The target was the guanylate kinase-like domain of human leucine-rich repeat and guanylate kinase domain-containing protein.

Target sequence: YPMLILAGPEACGKRELAHRLCRQFSTYFRYGACHTTRPPYFGEGDRVDYHFISQDVFDEMVNMGKFILTFSYGNHKYGLNRDTVEGIARDGLASCIHMEIEGVRSLKYSYFEPRYILVVPMNKEKYEGYLRRKGLFSRAEIEFAVSRVDLYIKINQNFPGYFDEVINADDLDVAYQKLSQLIR

Starting minibinder sequence: GSDFEAELARKASLLSSLVDVVAKNGMDEEDFFFMLDVIENNDEELIAEFLKLVNGEMDYEEFREKLREAKRRRQ

In silico complex, binder last:
């Protein structure tokens, strides 16, 4: 099944890039919303950004074999629904999905052959300031997210080919121009 | 803060140390992602061994052996 994966740290812009890509290239891509037990942040839409479900529903879906993969991040569960991916593929489209490295690792062991694009801010001070201004994250959550920037950069540096492409997320309009060039 | 807040602060510190260890010594992909799982799951025994490496109380080859032993026990 054709898949485009945007990997990167929390609120780095990967979700916005995915939606923008799917709007502009709707004849090639459809946004693949994962399931999560996390409550929605302000401005997130159910069945738009994620399928926001309870832990009990998530566990039921696991028991029924609904997920291609699951992972934990920030005390919440995430899952990629098989029906989502297969439905998009049946319509002749590629799935555009964003996730953290834990999900990427799970996909690497699957029979899928996704294209992996790392979306990562290079200016950590600007990124930290952005996270603070959103008002959605505690100090500890911000520190954790910022530490993961270095983690992503180190993976890309030390394991060549782990990501197929890297996009600097410091300016999302510039990042999108790069993404659109890479897709064409 | 809360227990969750303290846990995230600790994980941030451990991730920064992992990045530093990789920069100093290199690390194969399997060992790196094994350590990422160790940190995420709060495997206290292996975190304690990792901190010995970070603090200079253990060299990297000795630490690699600890990882190999731990991987074998999990199988």
């Amino acid at each position: 099944y054709p898949m485009l994966i945007l990997a990167g740290p929390e609120a780095c812009g990967k979700r916005e890039l995915a939606h923008r890509l799917c709007r502009q290239f709707s004849t090639y891509f459809r946004y693949g919303a994962c399931h999560t037990t996390r409550p929605p942040y302000f401005g997130e839409g159910d069945r738009v950004d994620y399928h926001f479900i309870s832990q009990d529903v998530f566990d039921e879906m696991v028991n029924m074999g609904k997920f291609i993969l699951t992972f934990s991040y920030g005390n919440h569960k995430y899952g990629l629904n098989r029906d989502t991916v297969e439905g998009i593929a049946r319509d002749g489209l590629a799935s555009c999905i964003h996730m953290e490295i834990e999900g990427v690792r799970s996909l690497k062991y699957s029979y899928f052959e996704p294209r992996y694009i790392l979306v990562v801010p290079m200016n950590k001070e600007k990124y930290e300031g952005y996270l603070r201004r959103k008002g959605l994250f505690s100090r500890a959550e911000i520190e954790f997210a910022v530490s993961r920037v270095d983690l992503y950069i180190k993976i890309n540096q030390n394991f060549p080919g782990y990501f197929d492409e890297v996009i600097n997320a410091d300016d999302l309009d510039v990042a999108y121009q790069k993404l659109s060039q890479l897709i064409r | 803060g809360s227990d969750f807040e303290a846990e995230l602060a600790r994980k941030a510190s451990l991730l920064s140390s992992l990045v530093d260890v990789v920069a100093k010594n290199g690390m194969d992909e399997e060992d790196f992602f094994f350590m990422l799982d160790v940190i995420e799951n709060n495997d206290e025994e292996l975190i304690a061994e990792f901190l010995k490496l970070v603090n200079g109380e253990m060299d990297y080859e000795e630490f690699r052996e600890k990882l190999r032993e731990a991987k074998r026990r999990r199988q």

Every structure here was predicted, and each effect reflects a computed assessment of the interface rather than a measurement.

Modelling suggested that the first step, binder swaps Leu8→Tyr + Ala23→Glu, hindered recognition of the target. Tyrosine kept leucine's contacts with target Ala140, Glu141 and Phe144 and hydrogen-bonded to the Gly74 backbone, while binder Phe4 lost touch with that glycine. Position 23 remained peripheral. The contacts offered no clear explanation, and the starting design stayed the running best.

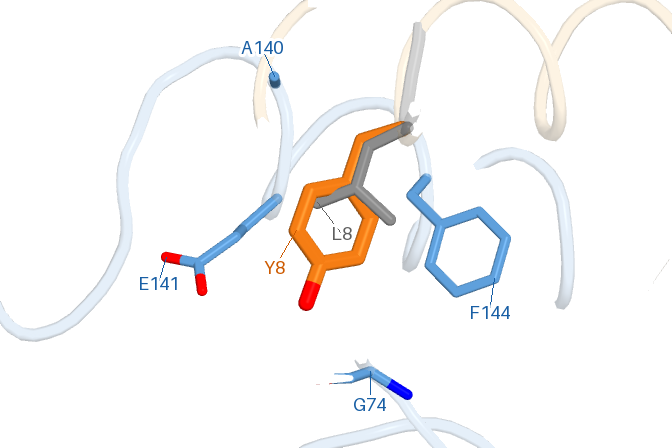
Leu8→Tyr beside target Gly74, Ala140, Glu141 and Phe144, with the old side chain gray, the new one orange and target residues blue. In every panel, a dashed line is a polar contact in that particular model; only those that persist from model to model count as bonds in the text.

In the Leu8→His + Phe33→Ile mutant, predicted binding was greatly diminished. The binder could not be placed reliably, leaving no new contacts to read. Its Phe33 had lain against target Ile101, Arg105, Ile155, Phe159 and Tyr162, a largely hydrophobic patch that isoleucine may have filled poorly, though either swap could have been responsible.

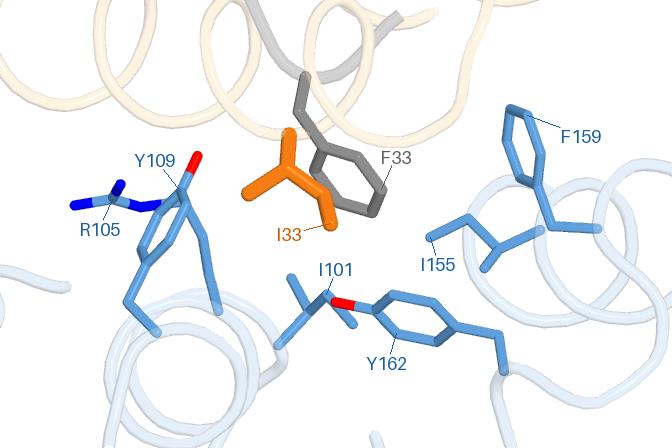
Phe33→Ile with target Ile101, Arg105, Ile155, Phe159 and Tyr162.

Computed binding strength for Phe4→Tyr + Glu5→Asp + Val19→Ala + Phe32→Val seemed level with the running best, and ties were not carried forward. Tyrosine added hydrogen bonds to target Glu141 and the Gly74 backbone, and aspartate kept the one to target Ser138. The smaller residues at 19 and 32 both let go of target Leu151, perhaps cancelling those gains.

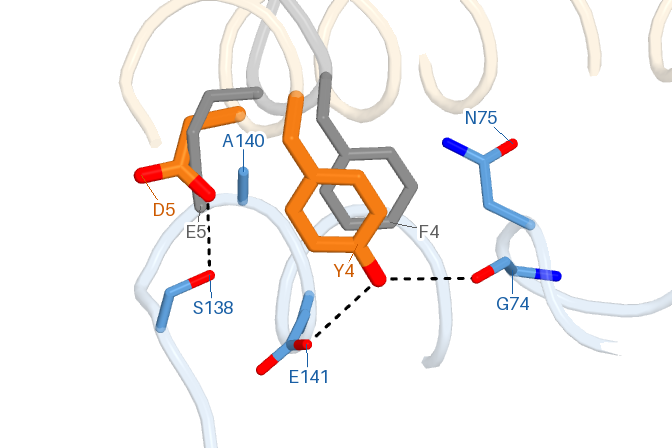
Phe4→Tyr + Glu5→Asp near target Gly74, Ser138 and Glu141.

Applied to the running best, Phe4→His + Val19→Asp + Phe32→Gly + Glu40→Ser was predicted to disfavor binding strongly. No dependable arrangement emerged. Plausibly, aspartate was unwelcome where valine had met target Asp150 and Leu151, while glycine removed a hydrophobic contact and loosened the binder's second helix.

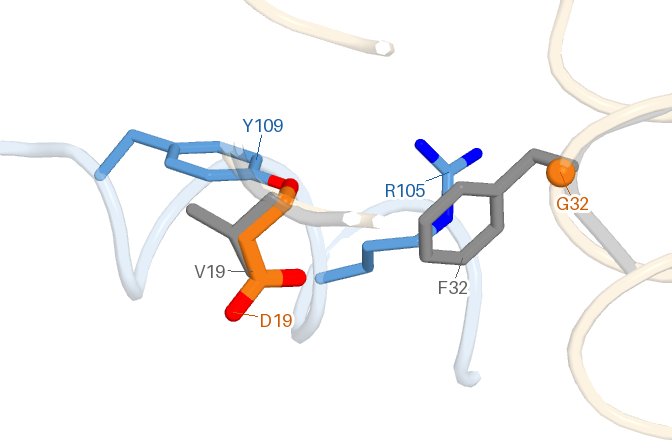
Val19→Asp + Phe32→Gly with target Arg105 and Tyr109, the old binder overlaid on the new pose.

The Phe33→Met + Glu40→His mutant was expected to bind less avidly than the running best. Methionine still reached target Arg105, Ile155 and Tyr162, but missed Ile101 and Phe159. Histidine removed a like-charge pairing with target Glu102, yet that relief apparently could not make up for the lost ring.

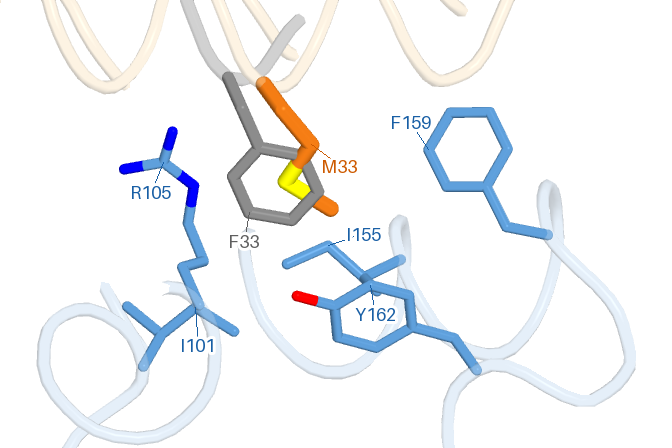
Phe33→Met among target Ile101, Arg105, Ile155, Phe159 and Tyr162.

After Phe4→Arg + Phe32→Val + Met35→Leu + Glu65→Ala, the binder showed a predicted gain in affinity and became the running best. Where Phe4 had simply rested against target Gly74 and Asn75, arginine formed a salt bridge with Glu141 and hydrogen bonds to His76 and the Gly74 backbone. Valine kept only target Phe159, and positions 35 and 65 made no lasting contact. Arginine's polar network was an appealing explanation, but no variant isolated it.

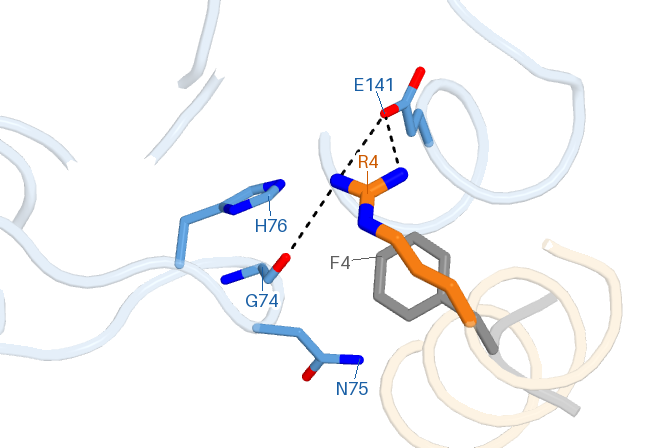
Phe4→Arg beside target Gly74, Asn75, His76 and Glu141.

The model suggested that Glu5→Met + Ala9→Glu + Asp28→Val + Glu40→Gln severely hindered recognition. Methionine gave up hydrogen bonds to target Ser138 and Ala140, and glutamine lost those Glu40 had by then made to the target backbone at Tyr73 and Asn75. Binder Glu9 also sat near target Glu143, probably adding repulsion.

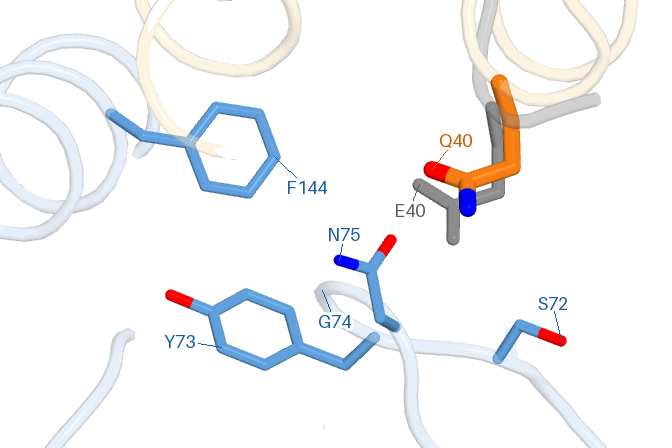
Glu40→Gln near target Ser72, Tyr73, Gly74 and Asn75.

With Arg4→Phe + Leu15→His + Val19→Ala + Gly26→Pro, modelled binding was diminished. Restoring phenylalanine erased the salt bridge to target Glu141 and the neighboring hydrogen bonds. Histidine gained a hydrogen bond to target Ser147, but both it and alanine lost Leu151, while proline lay off the interface. Polar and hydrophobic losses may both have mattered.

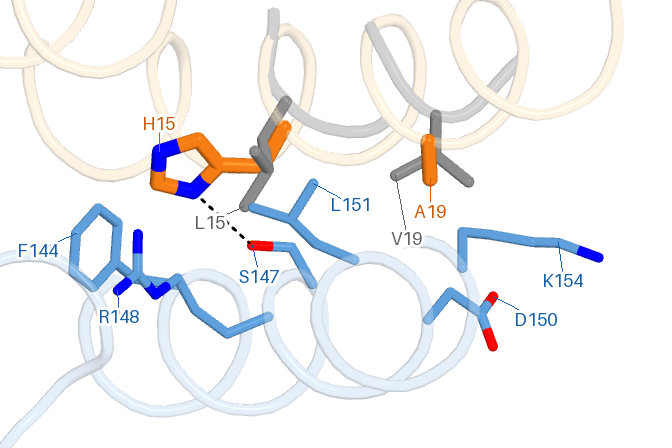
Leu15→His + Val19→Ala along target Phe144, Ser147, Asp150 and Leu151.

Predicted binding strength for Leu15→Ile + Glu40→Asp seemed slightly higher than for the running best, and both swaps were kept. Isoleucine exchanged target Arg148 for Phe144 while holding Ser147 and Leu151, perhaps a better match for a branched hydrocarbon. The shorter aspartate lost glutamate's hydrogen bonds to the target backbone and only grazed Ser72.

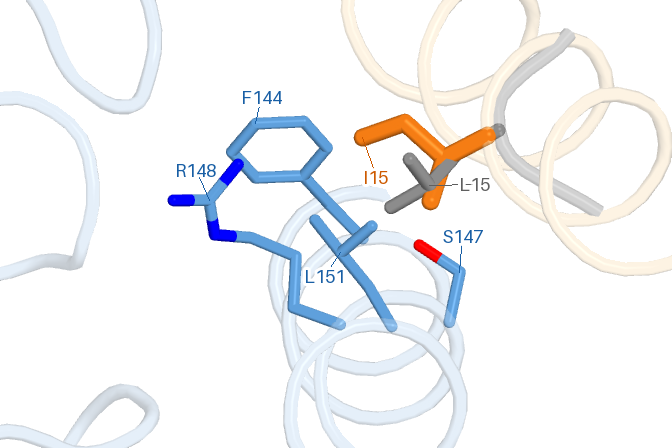
Leu15→Ile with target Phe144, Ser147, Arg148 and Leu151.

Applied to this new running best, Arg4→Tyr + Lys11→Gln + Val19→Ala + Val22→Leu was binding-neutral in the prediction. Tyrosine replaced the salt bridge to target Glu141 with a hydrogen bond, and glutamine lost lysine's bond to target Asn75. Alanine withdrew from target Leu151 and Lys154, but leucine extended to Ile155 and Asn158, possibly compensating.

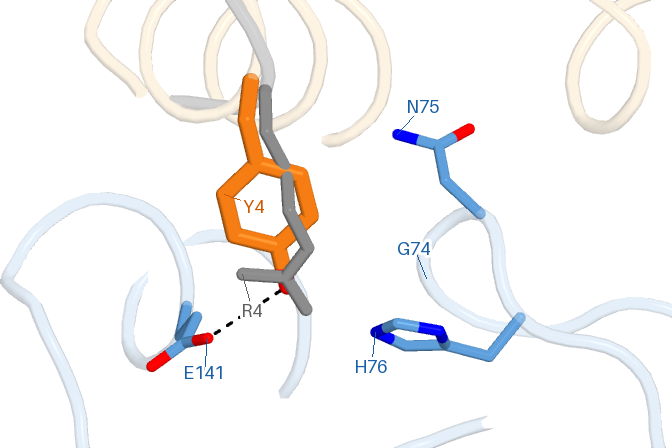
Arg4→Tyr beside target Gly74, Asn75, His76 and Glu141.

The Glu5→Asp + Glu7→Ile + Ala23→Gly + Asp28→Glu mutant was expected to bind much as the running best did. Aspartate again preserved the hydrogen bond to target Ser138, suggesting that either acid served there. Isoleucine dropped a bond to target Asn75 at no evident cost, and positions 23 and 28 stayed at the margins.

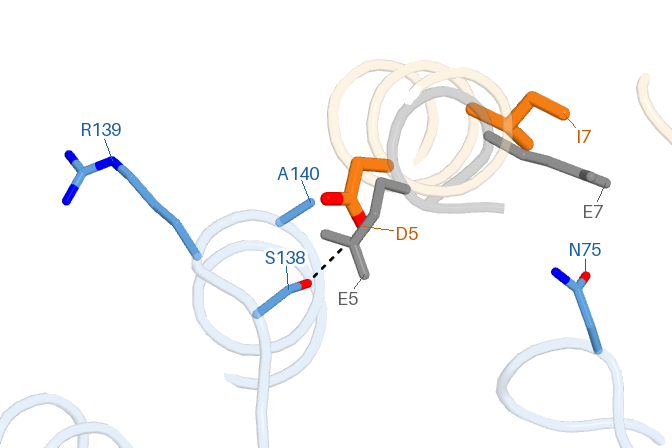
Glu5→Asp + Glu7→Ile near target Asn75, Ser138 and Ala140.

After Arg4→Asp + Lys11→Gln + Val19→Ala + Ala23→Gly, computed affinity was about on a par with the running best. The charge reversal removed arginine's links to target Gly74 and Glu141, so these were apparently dispensable in this setting. New contacts from binder Leu18, Val22 and Val32 to target Leu151, Asn158 and Ile155, respectively, may have made up the difference.

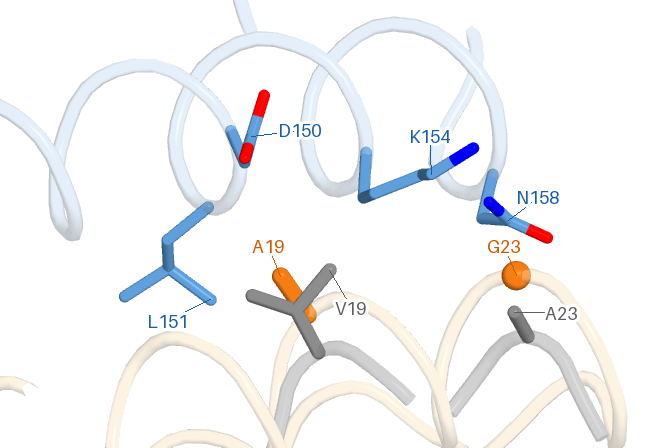
Val19→Ala + Ala23→Gly along target Asp150, Leu151, Lys154 and Asn158.

Modelling indicated that Glu5→Trp + Glu7→Asn + Leu8→Asp + Ala23→Asp greatly hindered recognition. Binder Asp8 lost leucine's contact with target Phe144 and put a negative charge beside Glu141, whose salt bridge to binder Arg4 disappeared. Tryptophan abandoned target Ser138. A new salt bridge from binder Asp23 to target Lys154 was evidently too little in return.

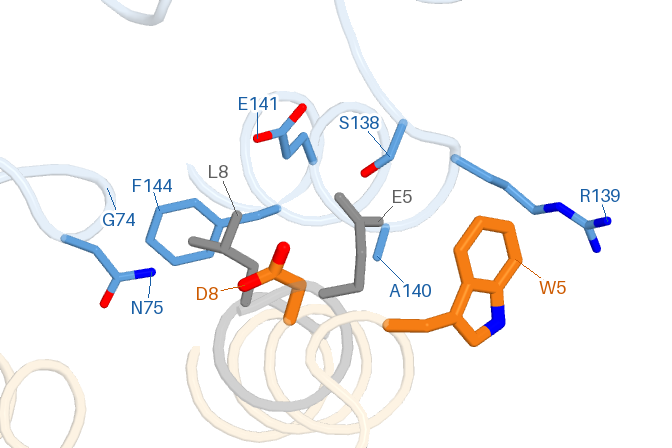
Leu8→Asp + Glu5→Trp among target Ser138, Arg139, Glu141 and Phe144.

In the Ala9→Arg + Lys11→Met + Val19→Gln + Met27→Tyr mutant, predicted binding fell sharply. Methionine could not keep the hydrogen bond to target Asn75, and glutamine lost target Lys154, although tyrosine now reached Lys154, Asn158 and Phe159. Binder Ala12 and Ile15 both came away from target Phe144, hinting that the first helix sat less snugly.

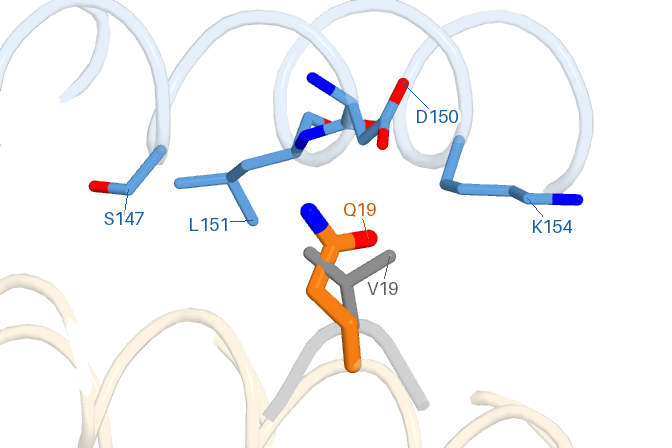
Val19→Gln with target Ser147, Asp150, Leu151 and Lys154.

Modelled binding strength for Arg4→Pro + Val19→Ile + Glu30→Gln + Phe33→Glu seemed far lower than for the running best. Binder Glu33 gained a salt bridge to target Arg105 and a hydrogen bond to Tyr162 but surrendered Ile101 and Ile155. Glutamine bonded to target Tyr109, while proline lost arginine's network. The new polar contacts seemed a poor substitute for hydrophobic burial, though proline may also have disturbed the first helix.

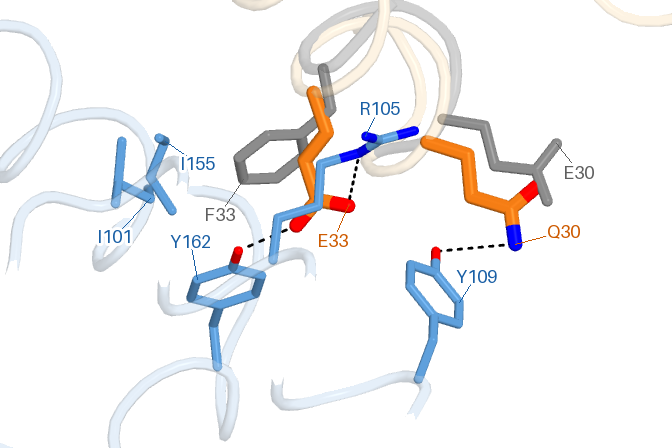
Phe33→Glu + Glu30→Gln among target Ile101, Arg105, Tyr109, Ile155 and Tyr162.

Introduced into the running best, Arg4→Tyr + Glu7→Ser + Val19→Ala + Ala48→Glu was predicted to be binding-neutral. Tyrosine again hydrogen-bonded to target Glu141, serine released target Asn75, and position 48 stayed clear of the interface. As alanine left target Leu151, binder Leu18 took up that contact, which may explain the tolerance.

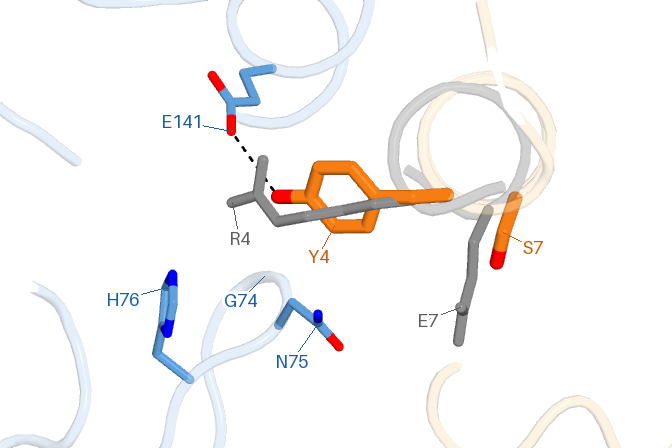
Arg4→Tyr + Glu7→Ser beside target Gly74, Asn75, His76 and Glu141.

The Glu7→Ile + Lys11→Gln + Val22→Leu + Glu62→Thr mutant was expected to bind slightly more avidly and became the running best. Leucine kept target Lys154 and added Asn158, while glutamine retained lysine's contacts with target Asn75 and Phe144. Position 7 lost its hydrogen bond to target Asn75, but binder Asn42 supplied one; position 62 made no stable contact. The three interface swaps had each appeared in ties, so none earned the credit alone.

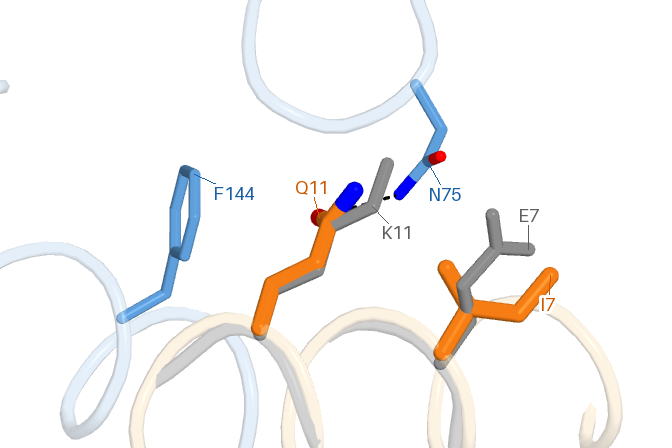
Lys11→Gln + Glu7→Ile with target Asn75 and Phe144.

After Gln11→Ile + Ala12→Thr, the binder showed parity in predicted affinity with the running best. Isoleucine stayed against target Phe144 but lost the hydrogen bond to Asn75, while threonine's hydroxyl found the target backbone at Phe144. It looked like an even trade.

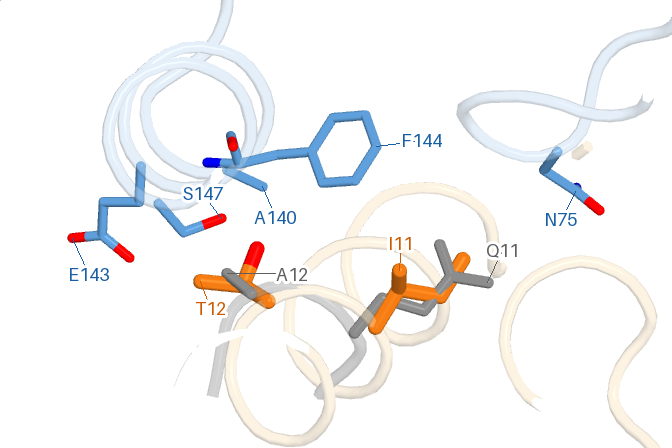
Ala12→Thr + Gln11→Ile near target Asn75, Glu143 and Phe144.

The model suggested that Arg4→Thr + Leu8→Trp + Glu30→Trp + Phe33→Ser strongly hindered recognition. Threonine kept none of arginine's contacts, and serine held only target Arg105, leaving Ile101, Ile155 and Tyr162. Binder Trp8 met the same partners as leucine and Trp30 merely brushed the target, so the added bulk apparently did little to offset those losses.

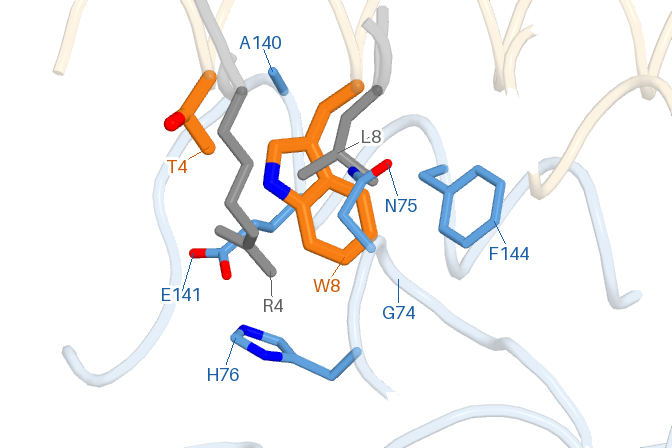
Leu8→Trp + Arg4→Thr among target Gly74, His76, Glu141 and Phe144.

The best design overall combined Phe4→Arg + Glu7→Ile + Lys11→Gln + Leu15→Ile + Val22→Leu + Phe32→Val + Met35→Leu + Glu40→Asp + Glu62→Thr + Glu65→Ala. Its interface was confidently modelled, and its predicted binding was far better than at the start.

Final sequence: GSDREAILARQASLISSLVDVLAKNGMDEEDVFFLLDVIDNNDEELIAEFLKLVNGEMDYETFRAKLREAKRRRQ

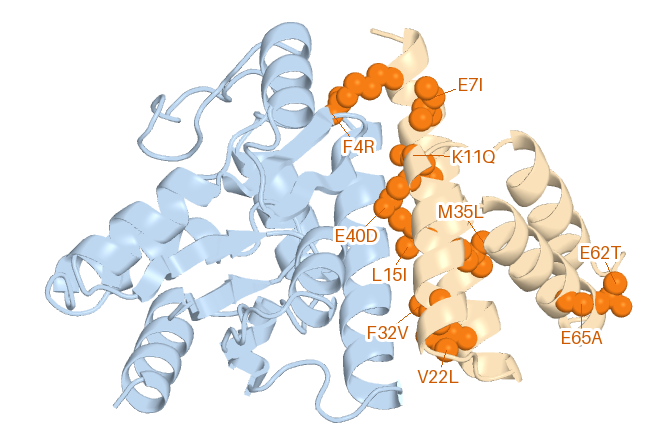
The whole final complex, with the target pale blue, the binder pale orange and side chains that differ from the start as orange spheres.

The predictions favored a binder presenting hydrophobic faces on two helices, edged with polar contacts. On the first helix, that meant Leu8, a small residue at 12 and Ile15 around target Phe144, then valine or alanine at 19 and leucine or valine at 22 along target Asp150 to Asn158. On the second, it meant Phe33 against target Ile101, Arg105, Ile155 and Tyr162, supported by binder Glu29, Val32 and Leu36. At the edge, they favored an acid at 5 for target Ser138 and arginine at 4 for target Glu141 and Gly74, although tyrosine and even aspartate at 4 were tolerated in combination.

Above all, the predictions argued against replacing binder Leu8 or Phe33: every variant that did so fared worse, albeit always alongside other swaps. They also cautioned against acids at binder positions 8, 9 and 19, facing target Glu141, Glu143 and Asp150, and against giving up the central hydrophobic contacts for a new salt bridge.